Mutational analysis of a minibinder against the arsenate-mycothiol transferase ArsC1

Target, ArsC1: MKILFLCTGNSCRSILSEVLFNNRAPAGWKAFSAGSKPSGIVHPFTLKTLENLGLSTEGLFSKHIDDCEQYQPDVVITVCDQAAQEACPLYLGAAIKAHWGLSDPSHLNLPEIEKLQEFQKTIDHINRRLDVLFSLDVKQLPRAELIAEINKISNIG

Starting minibinder, 65 residues: QELHLSLKQKRERQKMTRKVYRKMEELGMSADEKFRLAKDPDFLRRARREGLEKIREALIRERAQ

The two are predicted to dock like this:
Amino acid sequence: MKILFLCTGNSCRSILSEVLFNNRAPAGWKAFSAGSKPSGIVHPFTLKTLENLGLSTEGLFSKHIDDCEQYQPDVVITVCDQAAQEACPLYLGAAIKAHWGLSDPSHLNLPEIEKLQEFQKTIDHINRRLDVLFSLDVKQLPRAELIAEINKISNIG
Amino acid sequence: QELHLSLKQKRERQKMTRKVYRKMEELGMSADEKFRLAKDPDFLRRARREGLEKIREALIRERAQ
Repeated sequence: MKILFLCTGNSCRSILSEVLFNNRAPAGWKAFSAGSKPSGIVHPFTLKTLENLGLSTEGLFSKHIDDCEQYQPDVVITVCDQAAQEACPLYLGAAIKAHWGLSDPSHLNLPEIEKLQEFQKTIDHINRRLDVLFSLDVKQLPRAELIAEINKISNIG
Repeated sequence: QELHLSLKQKRERQKMTRKVYRKMEELGMSADEKFRLAKDPDFLRRARREGLEKIREALIRERAQ
């Protein structure tokens, strides 16, 4: 199963979602991330928090949705409200669509320690949703039930 | 509007940005300052052309006043 995580900037939340997913994903599952208006760079605290967890940040970069066309994801998940309001490209039309909104950990001008705590809260939130996603028996669920279960995960706070 | 860059160019931009982040970290810059400056394409072009040590010196002067 291939998942595309979308945010506007592809600098924080969608990058965190991609890396955390791929660290825990079952064999044959893969995530990517992109942005509708990519900032062009990954946020320094995105890199720092992942490295503090012992996760590789090698090869991460901010990219546009169209840079991911070749991957043909099975599921597209928006993680910020602005991305959820934007039209999805036609080549993603067959993919399951879901919105797993996340608070923006970078929006407040906080001291470094408090900013890192906000990034950790976002990481914990992503991991709680991934716990449920990876528990689904996707091979046994009809597509309509799979869509419903993936969308219900957004309720996990 | 964003420049139209190839995938290779986008990867190289992120590699340069990581080097710049390390220099800014040595200077005690906040994450918000690092992100704001690294988003500026003129800043990254200057860093590539002039070298990271000249950029570091310019940042020290700005931080002093």

The site on ArsC1 centered on I41, V42, H43 and P44, where a loop runs into a helix, together with the nonpolar F45, L47 and F61. Charged target residues, including K48, E51, E58, D67, E112 and K115, offered partners for salt bridges. The binder engaged this surface mainly through its first two helices.

All structures and outcomes here are computational predictions, not assay results. Each round was built on, and compared with, the best design so far, termed the baseline.

In round 1, K34A improved predicted binding and was kept. The lysine in binder helix 2 had rested against target P44. Alanine made no lasting contact, but binder A31 now reached P44, suggesting that removing the long side chain let the helix settle against the proline.

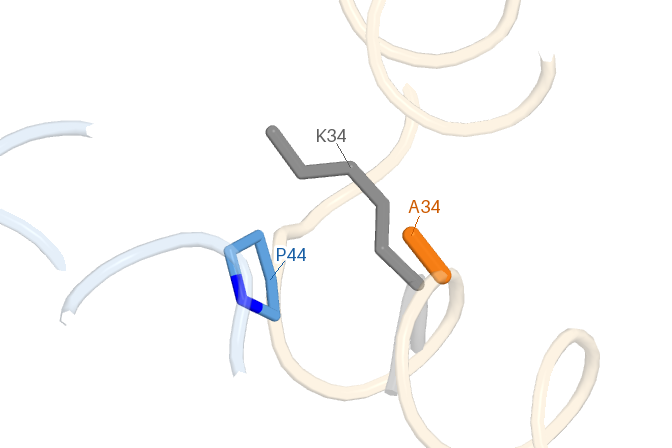
K34A near target P44, with the old side chain in gray, the new one in orange and target residues in blue. Each close-up shows one of several predicted models, with close polar atoms joined by dashes; the description keeps to bonds found in a majority of the models.

For T17V, in round 2, the prediction was that binding improved, and the valine was carried forward. Both residues lay against target I41 from binder helix 1. Valine replaces the threonine hydroxyl with a methyl group, which probably suited this nonpolar neighbor better.

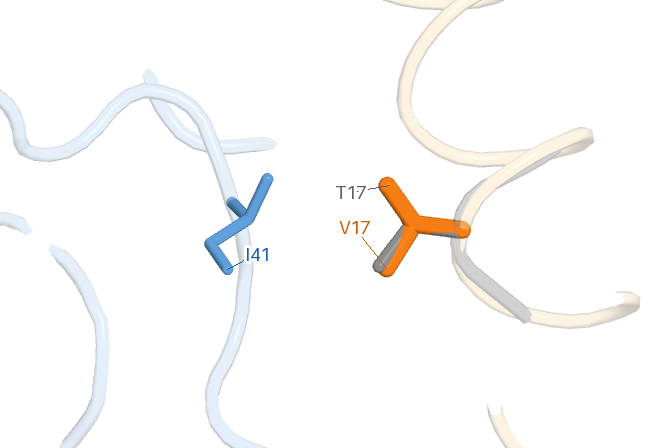
T17V beside target I41.

Round 3 evaluated Q14R, which gave a far looser predicted binder than the baseline. In helix 1, binder Q14 had hydrogen-bonded to the backbone of target V42 and fitted against V42 and F61. The variant could not be placed reliably, so its contacts were unknown, but a longer, charged side chain may have been unable to reproduce that fit.

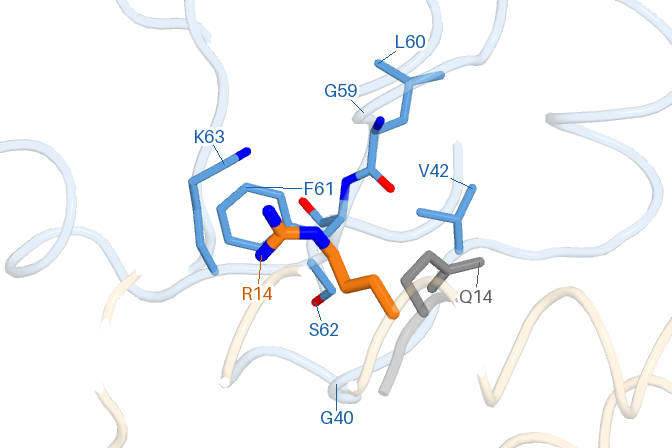
Q14R laid onto the baseline pose, with target residues including V42, L60 and F61.

Under M16L/V20L, in round 4, modelled binding was improved, and both leucines entered the baseline. Neither helix 1 position touched the target consistently before or after, so the contacts did not explain the gain. Leucine favors helices and might have steadied the binder, although the two mutations were not separated.

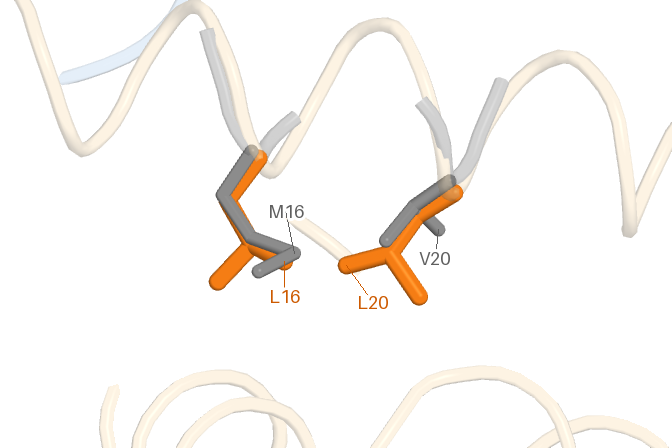
M16L/V20L, with no target residue close enough to be drawn.

The result for S6T, in round 5, was that predicted binding held steady. Neither serine nor threonine at this binder loop position engaged the target, and the serine stayed.

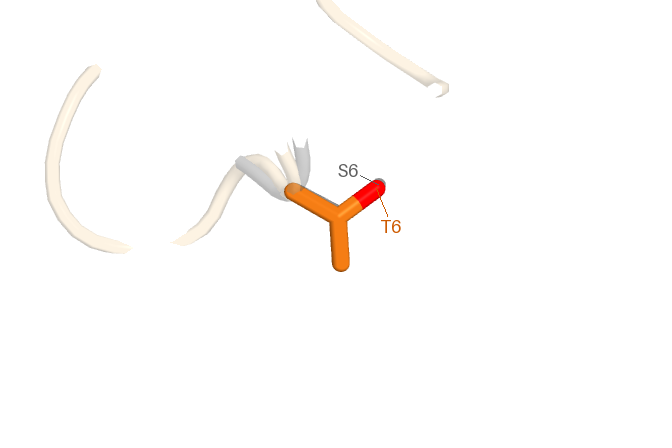
S6T, with no target residue near enough to be shown.

Round 6 tested L16M/V17T, and the variant was predicted to bind far more loosely. Binder residue 17 still met target I41 and residue 16 remained off the interface, but binder Y21 lost its contact with target H43. The decline agreed with rounds 2 and 4, as both mutations restored starting residues, though it could not be assigned to either alone.

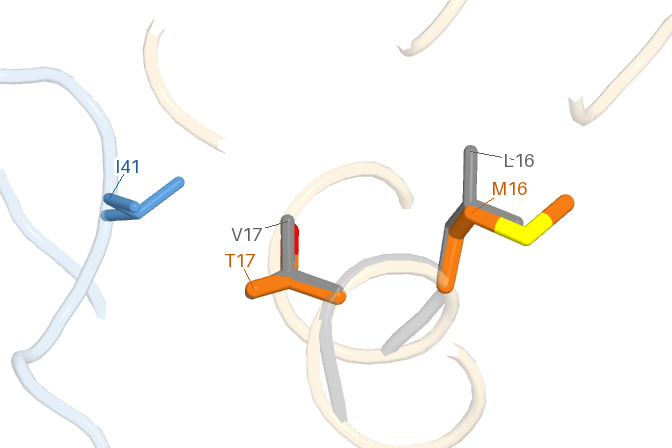
L16M/V17T with target I41.

In round 7, computed binding under E25R/F35Q was severely impaired, and no reliable bound arrangement emerged. In the baseline, binder E25 in helix 1 formed a salt bridge with target K48, while F35 in helix 2 nestled among target S11, I41, H43 and P44. Arginine would put a positive charge near the lysine, and glutamine would remove a broad aromatic surface. Either or both could have been responsible.

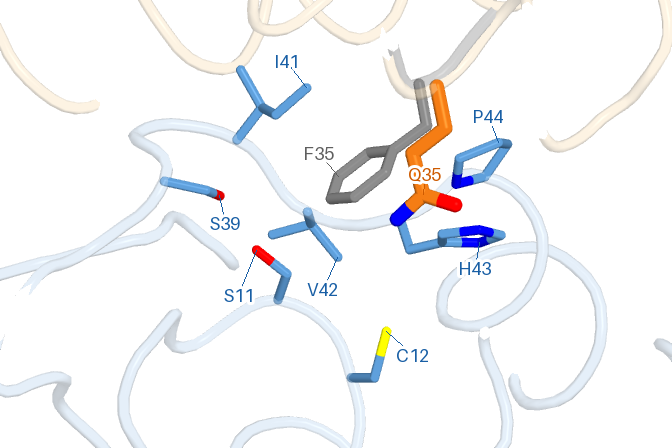
F35Q laid onto the baseline pose, with target residues including S11, I41, H43 and P44.

For Q14W/Y21L, in round 8, predicted binding deteriorated sharply. Tryptophan spread over target I41, V42, L47 and F61, but hydrogen-bonded to the backbone of L60 instead of V42. Binder Y21, also in helix 1, had made its own bond to the V42 backbone and covered target H43, P44 and L47, whereas leucine reached only P44. Hydrogen bonds from binder R13 to target G40 and from binder A31 to target E112 also disappeared. The tryptophan's added nonpolar contact apparently could not offset these losses.

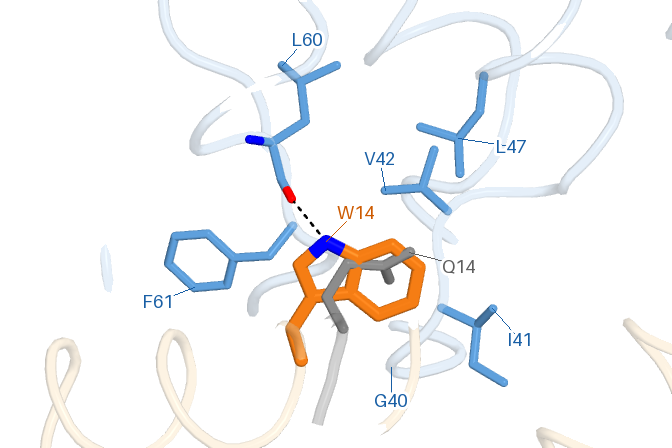
Q14W among target G40, I41, V42, L47, L60 and F61.

Round 9 evaluated Q14Y/D32E, yielding a much looser predicted binder. Tyrosine gave up target V42 and F61 to lie against G59 and L60 and bond to the T57 backbone, and binder Y21 lost target H43. In helix 2, glutamate kept the aspartate's salt bridge with target K115 and added a hydrogen bond to H43. Position 14 was therefore the likelier cause, although it was not isolated.

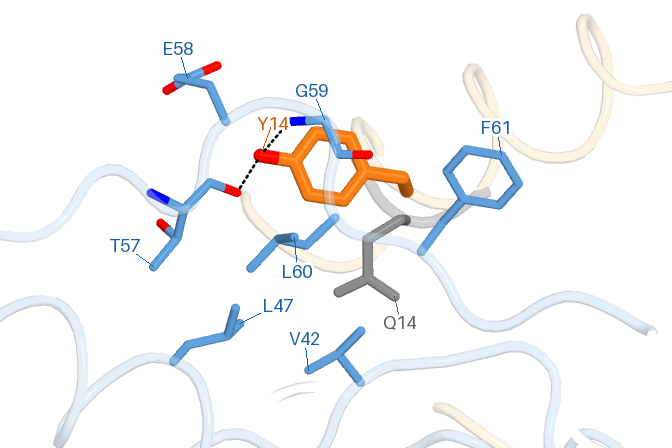
Q14Y with target residues including V42, T57, G59, L60 and F61.

Under S30D/A38L, in round 10, predicted binding was impaired. Binder S30, in a loop, had grazed target E112, while aspartate made no lasting contact, perhaps because like charges repel. In helix 2, A38 had brushed target I41, and leucine lightly touched both I41 and P44. Binder E25 came close to the similarly charged target E112, and binder Y21 lost its hold on target V42, H43 and L47, suggesting a shifted interface.

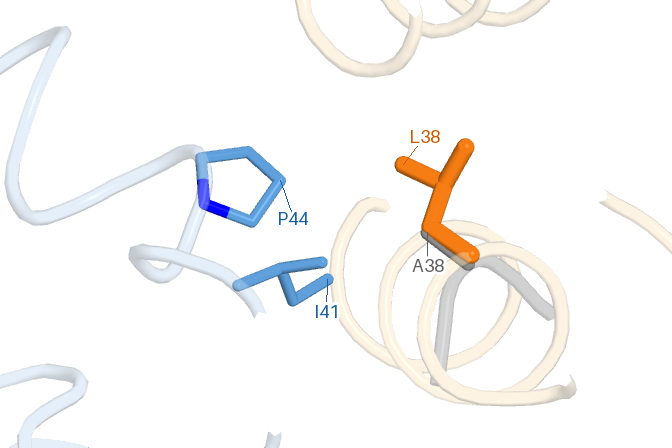
A38L near target I41 and P44.

The prediction for E25D, in round 11, was that binding held steady, and the baseline was unchanged. The shorter aspartate lost the salt bridge with target K48, which implied that this pairing contributed little, as is common for salt bridges exposed to water.

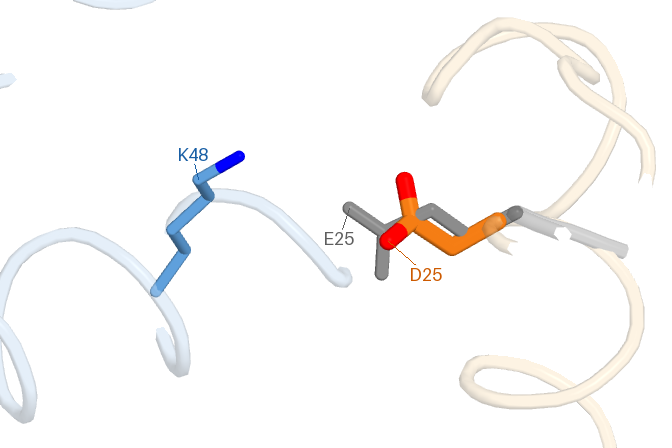
E25D near target K48.

Round 12 examined L16F, giving a predicted binder about as tight as the baseline. Like leucine, phenylalanine made no sustained contact with the target. The larger ring seemed to be tolerated without benefit, and leucine was retained.

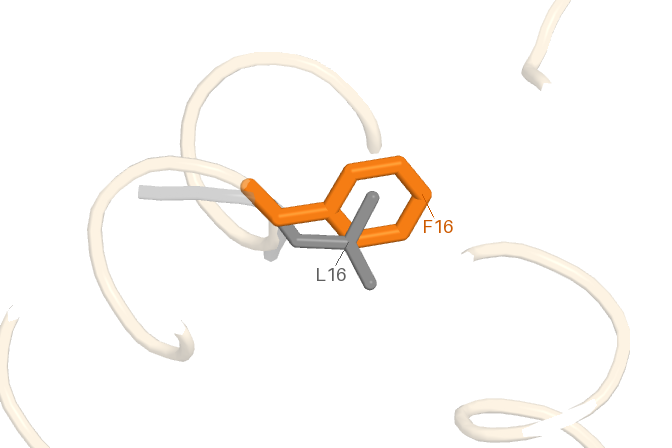
L16F, with no target residue within drawing distance.

In round 13, modelled binding under A38L alone was severely impaired. Leucine pressed against target I41, which alanine had only skimmed, but binder Y21 again lost its hydrogen bond to the target V42 backbone and its contacts with H43 and L47. The same losses in round 10 suggested that bulk at position 38 dislodged the tyrosine on the neighboring helix.

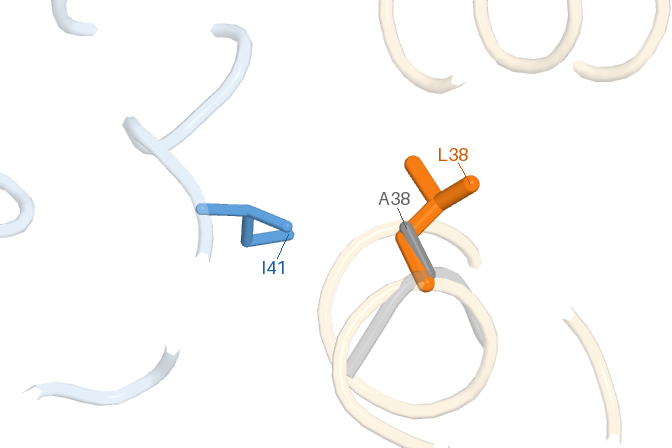
A38L beside target I41.

For R11I, in round 14, predicted binding was essentially unchanged, and arginine stayed. Both side chains leaned on target F61 from helix 1, so this contact probably depended on their hydrocarbon portions rather than on charge.

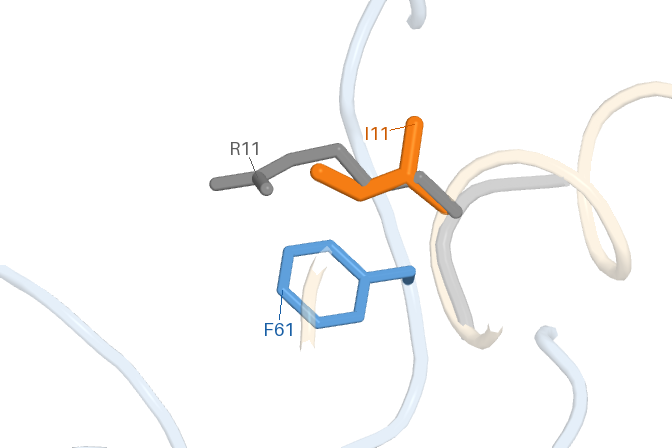
R11I beside target F61.

Round 15 evaluated R18K/K23E, which gave a tighter predicted binder and became the baseline. In helix 1, binder R18 had formed a salt bridge with target E51 and a hydrogen bond with T57. Lysine kept the T57 bond, paired with E58 instead and lay against L47. Binder position 23 had no persistent target contact with either residue. The lysine's fit was a plausible source of the gain, but an indirect effect of K23E could not be excluded.

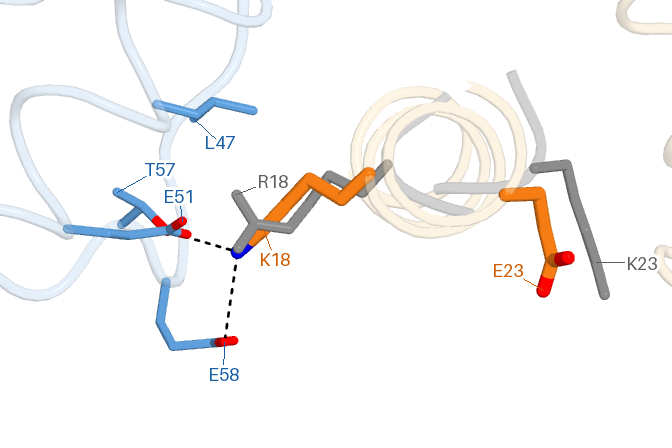
R18K/K23E with target L47, E51, T57 and E58.

Under Y21A/A31V, in round 16, computed binding was greatly weakened. Alanine at binder position 21 retained only a faint contact with target P44, giving up V42, H43 and L47. Valine at position 31 still met target P44 and F45 but lacked the backbone hydrogen bond to E112, and binder F35 lost target S11. Removing the tyrosine probably mattered most, though neither mutation was tested alone.

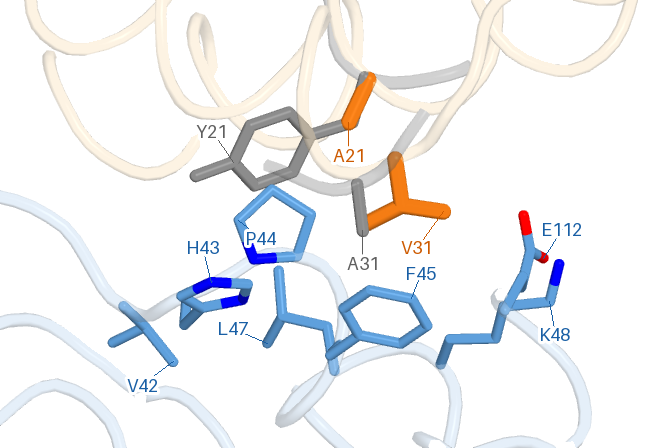
Y21A/A31V with target residues including V42, H43, P44, F45, L47 and E112.

The outcome for K39R, in round 17, was that predicted binding held steady, so lysine remained. Both residues rested on target I41 from helix 2, consistent with their similarly long aliphatic stems.

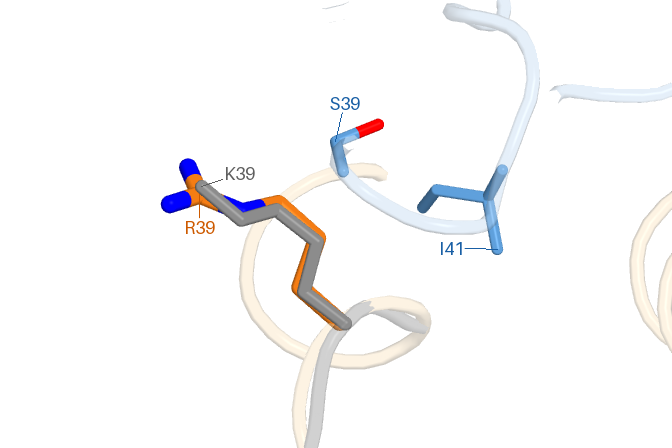
K39R near target S39 and I41.

Round 18 tested R13P/Q14T, and the variant was expected to bind far more loosely than the baseline. Binder R13 had lain against target G40 and bonded to its backbone, and proline did neither. Threonine bonded to the target L60 backbone in place of the glutamine's contacts with V42 and F61, while binder A38 gained contact with target I41. Proline may also have distorted helix 1, and the effects of the two mutations could not be disentangled.

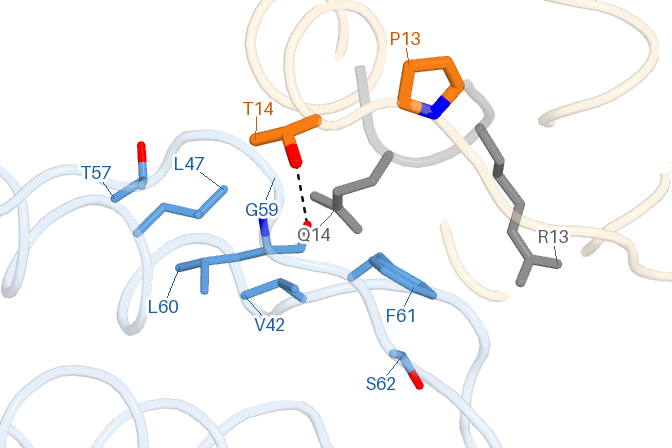
R13P/Q14T with target residues including V42, L60 and F61.

The best design overall was that of round 15, which carried M16L/T17V/R18K/V20L/K23E/K34A. It was predicted to bind far better than the starting design, and its interface was modelled with confidence.

Final minibinder: QELHLSLKQKRERQKLVKKLYREMEELGMSADEAFRLAKDPDFLRRARREGLEKIREALIRERAQ

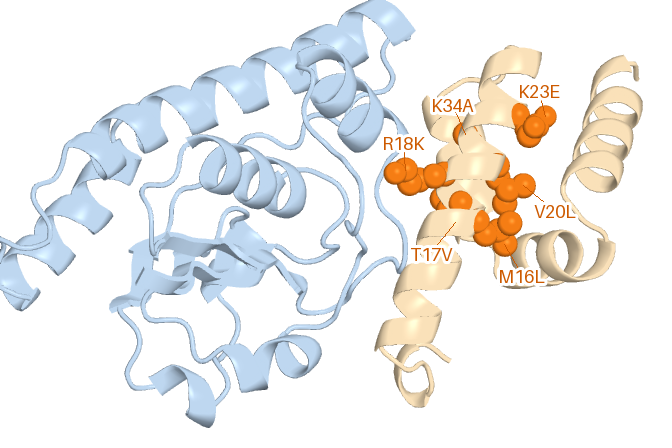
The whole final complex, with the target in pale blue, the binder in pale orange and the side chains that differ from the start as orange spheres.

The predictions favored a binder that hydrogen-bonded to the backbone of target V42 and covered the nonpolar surface around it. Binder Q14 and Y21 did both, and every variant that replaced either fared far worse, although only Q14 was mutated alone. The preferred arrangement combined this glutamine and tyrosine with a small nonpolar valine at binder position 17 against target I41, an aromatic F35 over target I41, H43 and P44, and alanines at binder positions 31, 34 and 38. The evidence for F35 and A31 came from contacts and paired mutations only.

Around this core, the favored design set binder K18 against target L47, T57 and E58, and paired binder K10 and D32 with target D67 and K115, respectively. Binder positions 11 and 39 accepted other side chains with aliphatic surface, the salt bridge from position 25 appeared dispensable, and leucines at 16 and 20 helped as a pair without engaging the target. The predictions argued against extra bulk at binder position 38, a return to threonine at 17 and, less certainly, proline within helix 1. Above all, they disfavored new contacts gained at the expense of the hydrogen bonds to target V42.